Student: The target is a bacterial acylphosphatase: MEPAQGAAHVLVRGRVQGVGFRWFVRKTANRLGIDGWVRNLPDGAVEAFVQGDDPALETMKEELSRGPRLARVDDLVWNARSQDSSCVSFVIRS

The starting design is a 63-residue minibinder: MEDYDFNTKESFIRFVLEFVEIFKDESEEDKELIREDLTYVYDEYGKKNGVSEEEFEELLKKL

Computed backbone of the complex, before any changes:
Amino acid sequence: MEPAQGAAHVLVRGRVQGVGFRWFVRKTANRLGIDGWVRNLPDGAVEAFVQGDDPALETMKEELSRGPRLARVDDLVWNARSQDSSCVSFVIRS
Amino acid sequence: MEDYDFNTKESFIRFVLEFVEIFKDESEEDKELIREDLTYVYDEYGKKNGVSEEEFEELLKKL
């Protein structure tokens, strides 16, 4: 049985900027073999796109719902997406 | 997970010092990202609670 592949667009709200969230997302993505990106939005949210196998994505969703130690995650919106073949690493975007 | 209070100069400084302790052993690339984060919280919370730019720069030097 092969692990299924997927992708998601993620919005995280709360006290999530200025608390190491982008660092946390990148570290977690690299540990799990997830490609994509993360950025801070002007409205205070953290936005990400993540793709990888389904077990990795399940773990990523759990990690982002918790966040780094200094964050307070009030809400996480996870929307399944098609994979983006141009996405071959994990990067922090502006 | 503790809920940080940024309502005083002292609580802001405590937050920054804990942040520095958490990231002290990270790479220089990761520390640069953390400096961006600390600058954000200074602009949002530290200035209005009486932390001068000079005081903030001294805190950043610890990272």
């Amino acid at each position: 049985m092969e692990p299924a592949q997927g992708a998601a667009h993620v919005l995280v709200r709360g006290r999530v900027q200025g608390v190491g969230f982008r660092w946390f997302v990148r570290k977690t993505a690299n540990r799990l073999g997830i490609d994509g990106w993360v950025r801070n939005l002007p409205d205070g949210a953290v936005e990400a796109f993540v793709q990888g196998d389904d077990p990795a994505l399940e773990t990523m969703k759990e990690e982002l719902s918790r966040g780094p130690r200094l964050a307070r995650v009030d809400d996480l919106v996870w929307n399944a997406r098609s994979q983006d073949s141009s996405c071959v690493s994990f990067v922090i975007r502006s | 997970m503790e809920d940080y209070d940024f309502n005083t100069k002292e609580s802001f400084i405590r937050f920054v010092l804990e942040f520095v302790e958490i990231f002290k052993d990270e790479s220089e690339e990761d520390k640069e990202l953390i400096r961006e984060d600390l600058t954000y919280v200074y602009d949002e919370y530290g200035k209005k609670n009486g932390v001068s730019e000079e005081e903030f720069e001294e805190l950043l030097k610890k990272l």

How does it sit on the target?

Tutor: Every structure and outcome here is computed, and none has been checked by experiment. The binder uses two helices and nearby loops. On helix 1, F15, F19 and I22 gather around target L70, while F23 meets target W23. On helix 2, D30 and L33 also lie against that tryptophan, and E29, D30, E36 and D37 face the target's basic R22, R26 and K27. The binder's opening loop runs past target R15.

Student: What does Y40T do in helix 2?

Tutor: It leaves the ranking about the same. Binder Y40 rests against target Q17, whereas the smaller threonine finds no lasting partner. Elsewhere, binder M1 settles against target R69. The ring appears dispensable, and the starting design remains the reference, the best so far, on which each round builds.

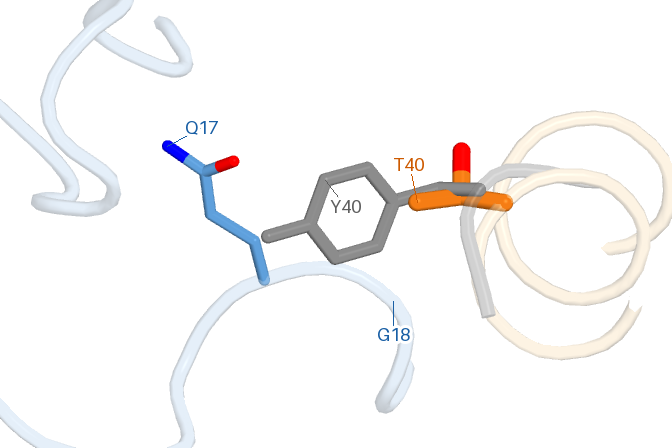
Y40T beside target Q17 and G18, with the old side chain in gray, the new one in orange and target residues in blue. The close-ups each come from a single predicted structure, whose polar contacts are dashed; only those that persist from model to model count as bonds in the text.

Student: How about M1Y+D30L?

Tutor: That ranks far worse, and the variant cannot be placed reliably. In the reference, M1 only grazes target R69 and R72, but D30 hydrogen-bonds to target W23 and forms salt bridges with R26 and K27. Leucine can do neither, which makes D30L the likelier cause, though the pair does not isolate it.

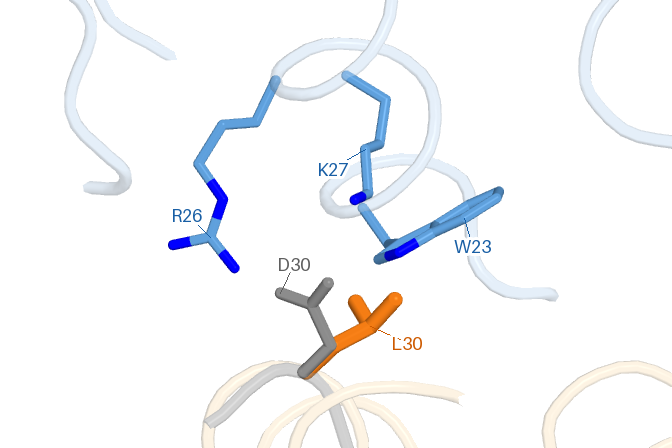
D30L laid onto the earlier design's pose, with target W23, R26 and K27.

Student: And F23Y+E29Q, one change in each helix?

Tutor: The modelled interaction gets weaker. Tyrosine lies against target W23 as phenylalanine does, while neutral glutamine gives up the salt bridge from binder E29 to target R26. Either the lost charge or the awkwardness of housing a hydroxyl near a nonpolar surface could be responsible.

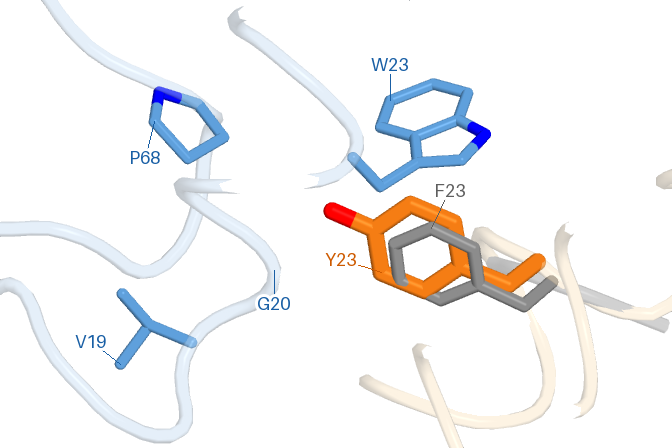
F23Y with target V19, G20, W23 and P68.

Student: What happens with Y4D in the opening loop?

Tutor: It is predicted to be harmless, though no improvement, so it is not kept. Binder Y4 makes a backbone hydrogen bond to target R15 and leans on L70, and aspartate holds neither contact. Binder D5 picks up a salt bridge with R15, which may compensate.

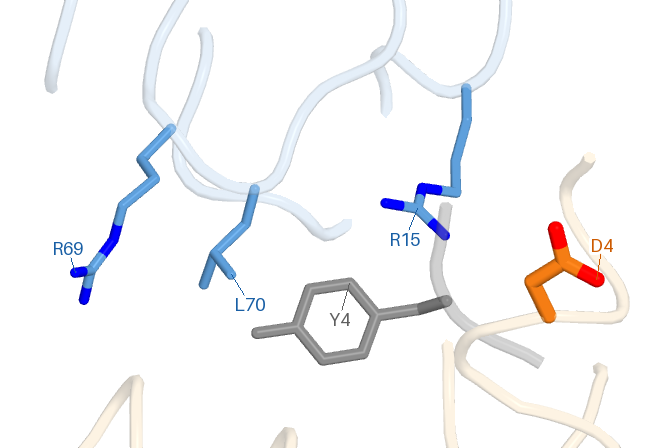
Y4D with target R15, R69 and L70.

Student: Where does E26V+Y40I land?

Tutor: About level with the reference, which stays. In the loop between the helices, valine still touches target W23 but cannot pair with K27, and binder D30 loses its bridge to that lysine too. At binder position 40, isoleucine contacts target G18 in place of Q17. The K27 pairings seem expendable in this setting.

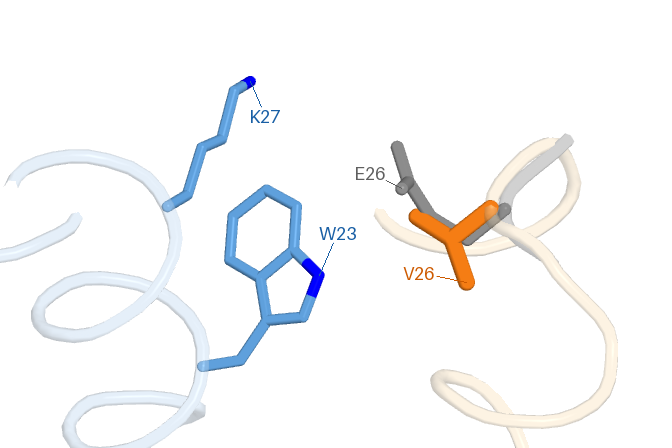
E26V with target W23 and K27.

Student: What about M1R+E18I?

Tutor: This pair is predicted to bind better and becomes the reference. Binder R1 lies along target R69, which methionine only brushes, although it also nears the like charge of target R66. In helix 1, I18 gives up glutamate's salt bridge with R69 and most of its contact with target L70. Meanwhile, binder Y4 gains a hydrogen bond to R69, and Y40 reaches target G18. A better-seated opening loop may outweigh the lost bridge, but neither change can be credited alone.

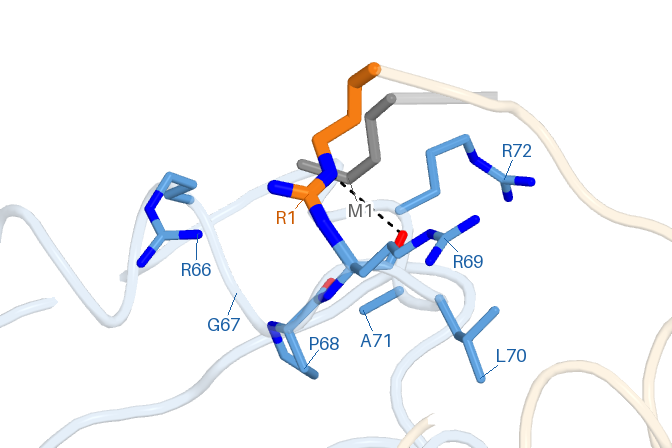
M1R beside the target stretch from R66 to R72.

Student: How does E36D fare in helix 2?

Tutor: The calculation has no real preference, so E36 stays. Aspartate is one carbon shorter yet still forms the salt bridge with target R22, suggesting that either acid can serve. Binder Y40 slips off target G18 at no evident cost.

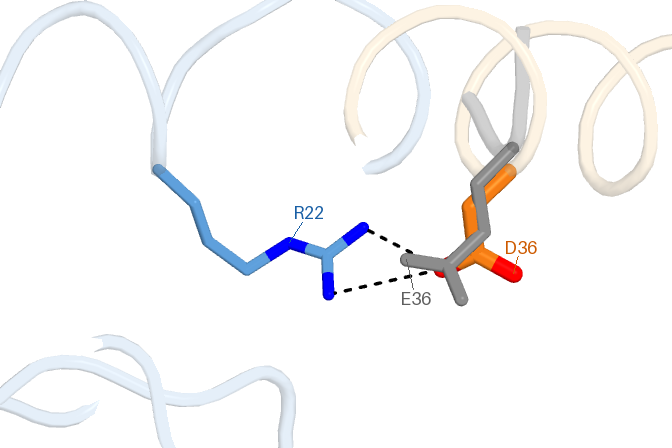
E36D with target R22.

Student: And F6M in the opening loop?

Tutor: It ranks better and is carried forward. Phenylalanine presses against target R15, while the more flexible methionine hardly reaches it. Binder F19 gains contact with target G18, and D30 loses its bridge to target K27. Removing the ring may let the binder settle differently, but the contacts offer no clear explanation.

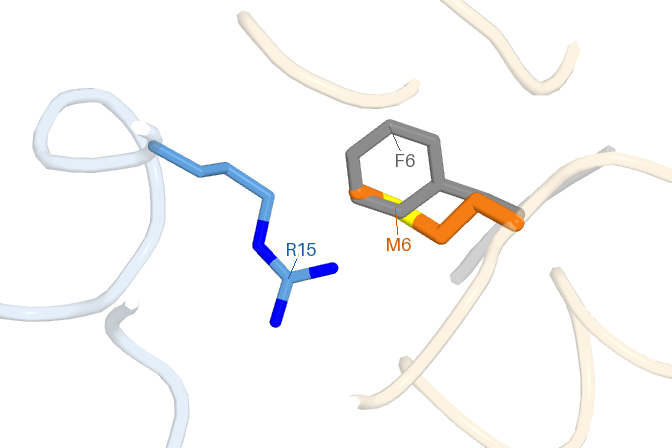
F6M with target R15.

Student: What comes of the loop changes E2D+E26F?

Tutor: They are disfavored by the calculation. Binder E2 only skims target R69, whereas D2 pairs with target R15 and R72, but its neighbor D3 loses R15. F26 keeps contact with target W23 while forfeiting the bridge to K27. Binder I18 and F19 gain packing on target L70 and G20 respectively, yet I22 leaves L70 and R1 loses a hydrogen bond to the target G67 backbone. With so many trades, the cause is unclear.

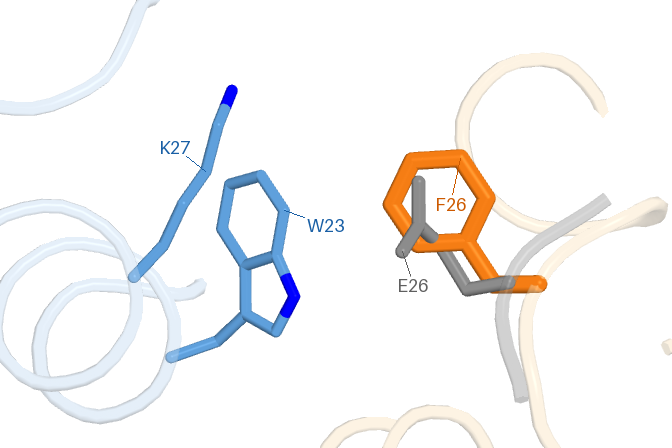
E26F with target W23 and K27.

Student: What does F23I do in helix 1?

Tutor: The modelled interaction gets stronger, making this the reference. Isoleucine keeps the contact with target W23. Around it, binder F15 reaches target V19, I22 reaches W23, and F19 shifts from target G18 to G20. The smaller side chain plausibly lets the helix fit more closely.

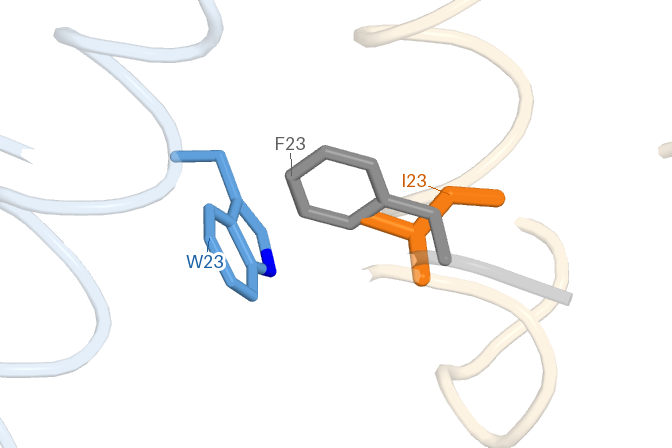
F23I with target W23.

Student: And I34L in helix 2?

Tutor: It makes little difference to the ranking and is not kept. Leucine sits against target W23 just as isoleucine does, but binder I23 loses its contact with that ring. The two binder positions may influence each other through their shared partner.

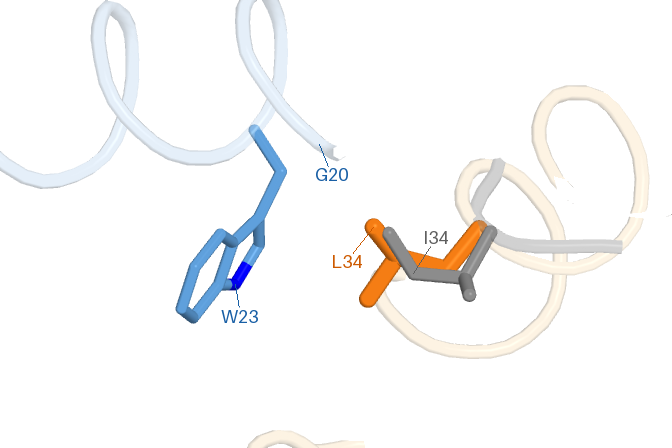
I34L with target G20 and W23.

Student: How does D37H compare, further along that helix?

Tutor: It is predicted to bind far worse, with no dependable bound arrangement. Binder D37 fits against target G18, hydrogen-bonds to the backbone of G20 and forms a salt bridge with R22. A small carboxylate suits a glycine-rich loop with exposed backbone and an arginine alongside. Histidine is bulkier and lacks the negative charge, so it probably fails on both shape and chemistry.

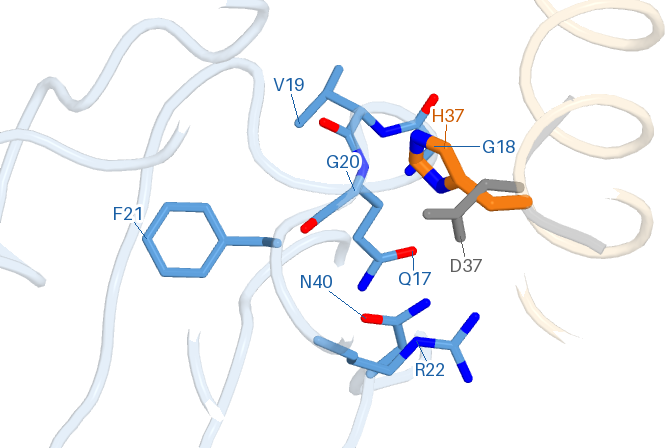
D37H laid onto the earlier design's pose, with target Q17 through R22 and N40.

Student: What about E29H+E36I?

Tutor: The calculation strongly disfavors it and yields no trustworthy placement. Both changes remove acids from helix 2, where E29 pairs with target R26 and E36 with target R22. Reduced charge matching on this basic face is a reasonable inference, though the share of each change is unknown.

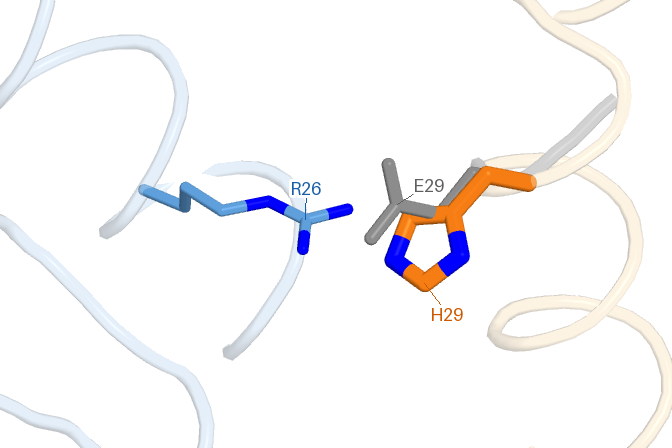
E29H laid onto the earlier design's pose, with target R26.

Student: How does D3Y do in the opening loop?

Tutor: It ranks about the same, so D3 stays. The salt bridge with target R15 gives way to tyrosine packing on that arginine, and binder F15 loses touch with target V19. Aromatic rings can lie favorably against arginine, which may offset the missing charge.

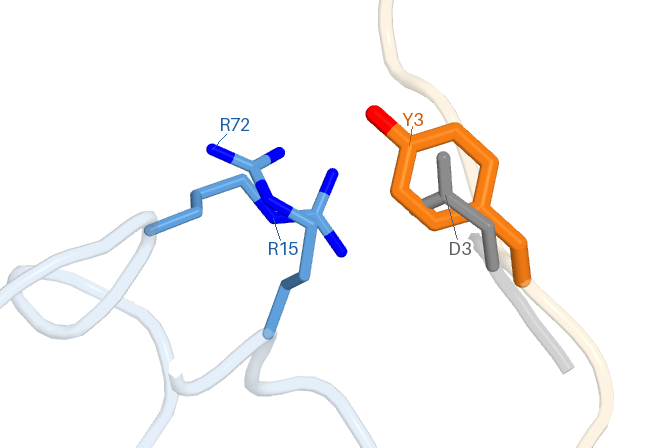
D3Y with target R15 and R72.

Student: And nearby D5N?

Tutor: Predicted binding is essentially unchanged, and so is the reference. Both aspartate and its neutral counterpart asparagine make only glancing contact with target R15, so there seems little to gain or lose.

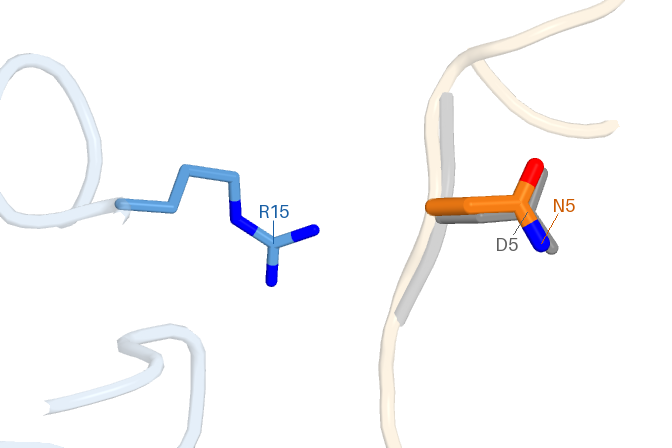
D5N with target R15.

Student: What happens with F15V+D37Y?

Tutor: It is predicted to be very harmful, leaving the binder's placement uncertain. Valine shortens a helix 1 side chain that covers target V19 and L70. Tyrosine puts a large neutral ring where aspartate engages target G18, G20 and R22. Given the D37H round, losing that aspartate could be enough, although F15V may add to the damage.

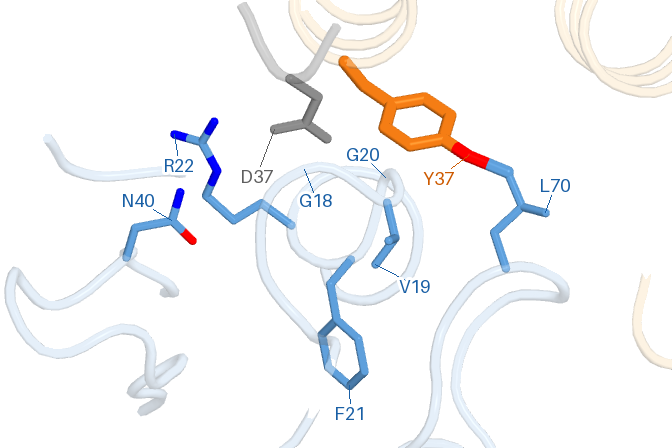
D37Y laid onto the earlier design's pose, with target G18 through R22, N40 and L70.

Student: Where does D3L+E29G land?

Tutor: It ranks worse. Binder L3 has no stable contact to replace the bridge to target R15, and G29 cannot form the one to target R26. Glycine also tends to destabilize helices, so a looser helix 2 might contribute alongside the lost charges.

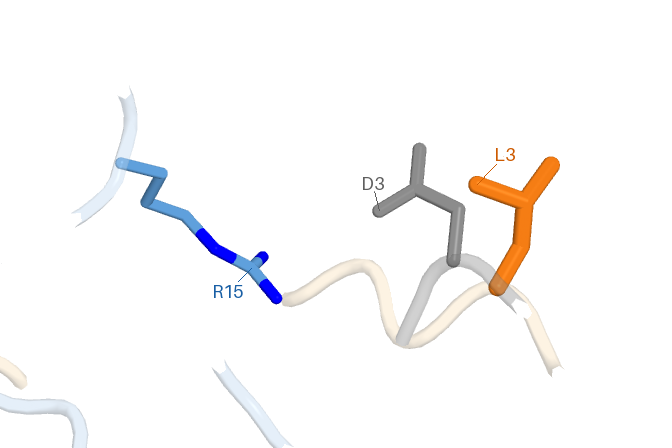
D3L with target R15.

Student: What does F15Y do in helix 1?

Tutor: It weakens the modelled interaction. Tyrosine stays on target L70 and adds a hydrogen bond to the G18 backbone, but the contact with target V19 goes, as does the backbone hydrogen bond from binder Y4 to target R15. Accommodating the hydroxyl seems to cost more than its new bond returns.

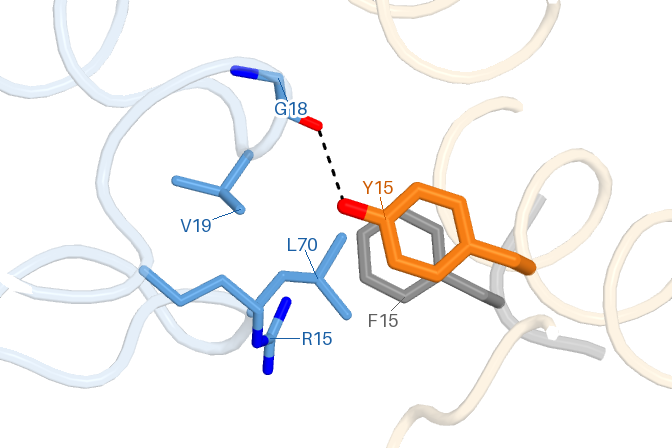
F15Y with target R15, G18, V19 and L70.

Student: And I23F+I34L?

Tutor: The calculation favors the pair, which becomes the reference. Both positions contact target W23 before and after. Binder F19 loses target G20, I22 loses W23, and E29 loses its bridge to target R26, so the contacts do not explain the gain. Context seems to matter: with I34, isoleucine ranks better at position 23, but with L34, phenylalanine comes out ahead. Perhaps the two side chains must fit around the tryptophan together.

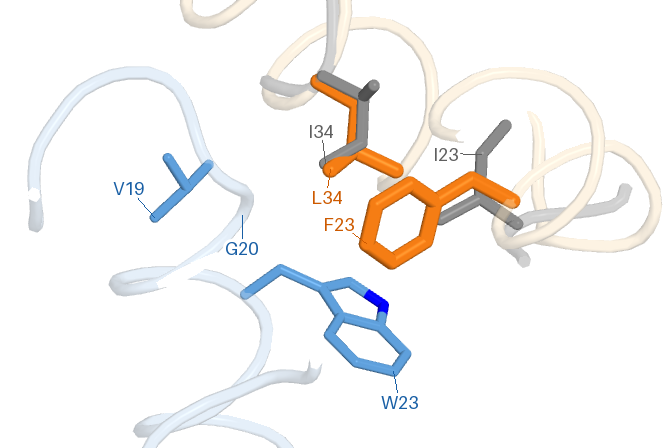
I23F+I34L with target V19, G20 and W23.

Student: Which design is best overall?

Tutor: That one, which carries M1R+F6M+E18I+I34L and has phenylalanine again at position 23. It ranks far better than the start, and its interface is predicted with confidence: REDYDMNTKESFIRFVLIFVEIFKDESEEDKELLREDLTYVYDEYGKKNGVSEEEFEELLKKL

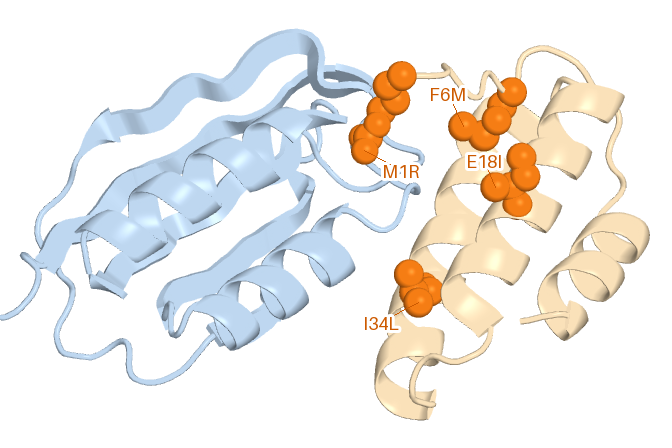
The whole final complex, with the target in pale blue, the binder in pale orange and side chains that differ from the start as orange spheres.

Student: So what does this target want from a binder?

Tutor: The predictions favor acids on helix 2 beside a nonpolar patch. The clearest case is binder D37, a small acid against the target's G20 backbone and R22. Binder D30, at target W23 and R26, and an acid of either length at position 36, facing R22, also look important, though their charges are removed only in paired changes. Every pair that replaces binder E29 ranks worse, yet the best design manages without its salt bridge.

The favored patch places binder F15 and F19 on target V19 and L70, with I22 also on L70. Binder F23, L33 and L34 surround target W23, and positions 23 and 34 are best chosen together. Near target R69, the calculation prefers binder R1 combined with I18, with the arginine hydrogen-bonding to the target backbone from R66 to P68 in the final model. Methionine is preferred to phenylalanine at position 6, while positions 3, 4, 5 and 40 tolerate the single changes tried.

The predictions argue against a ring at binder position 37, stripping acids from helix 2, or adding a hydroxyl at position 15. An extra hydrogen bond or salt bridge should always be weighed against the contacts it displaces.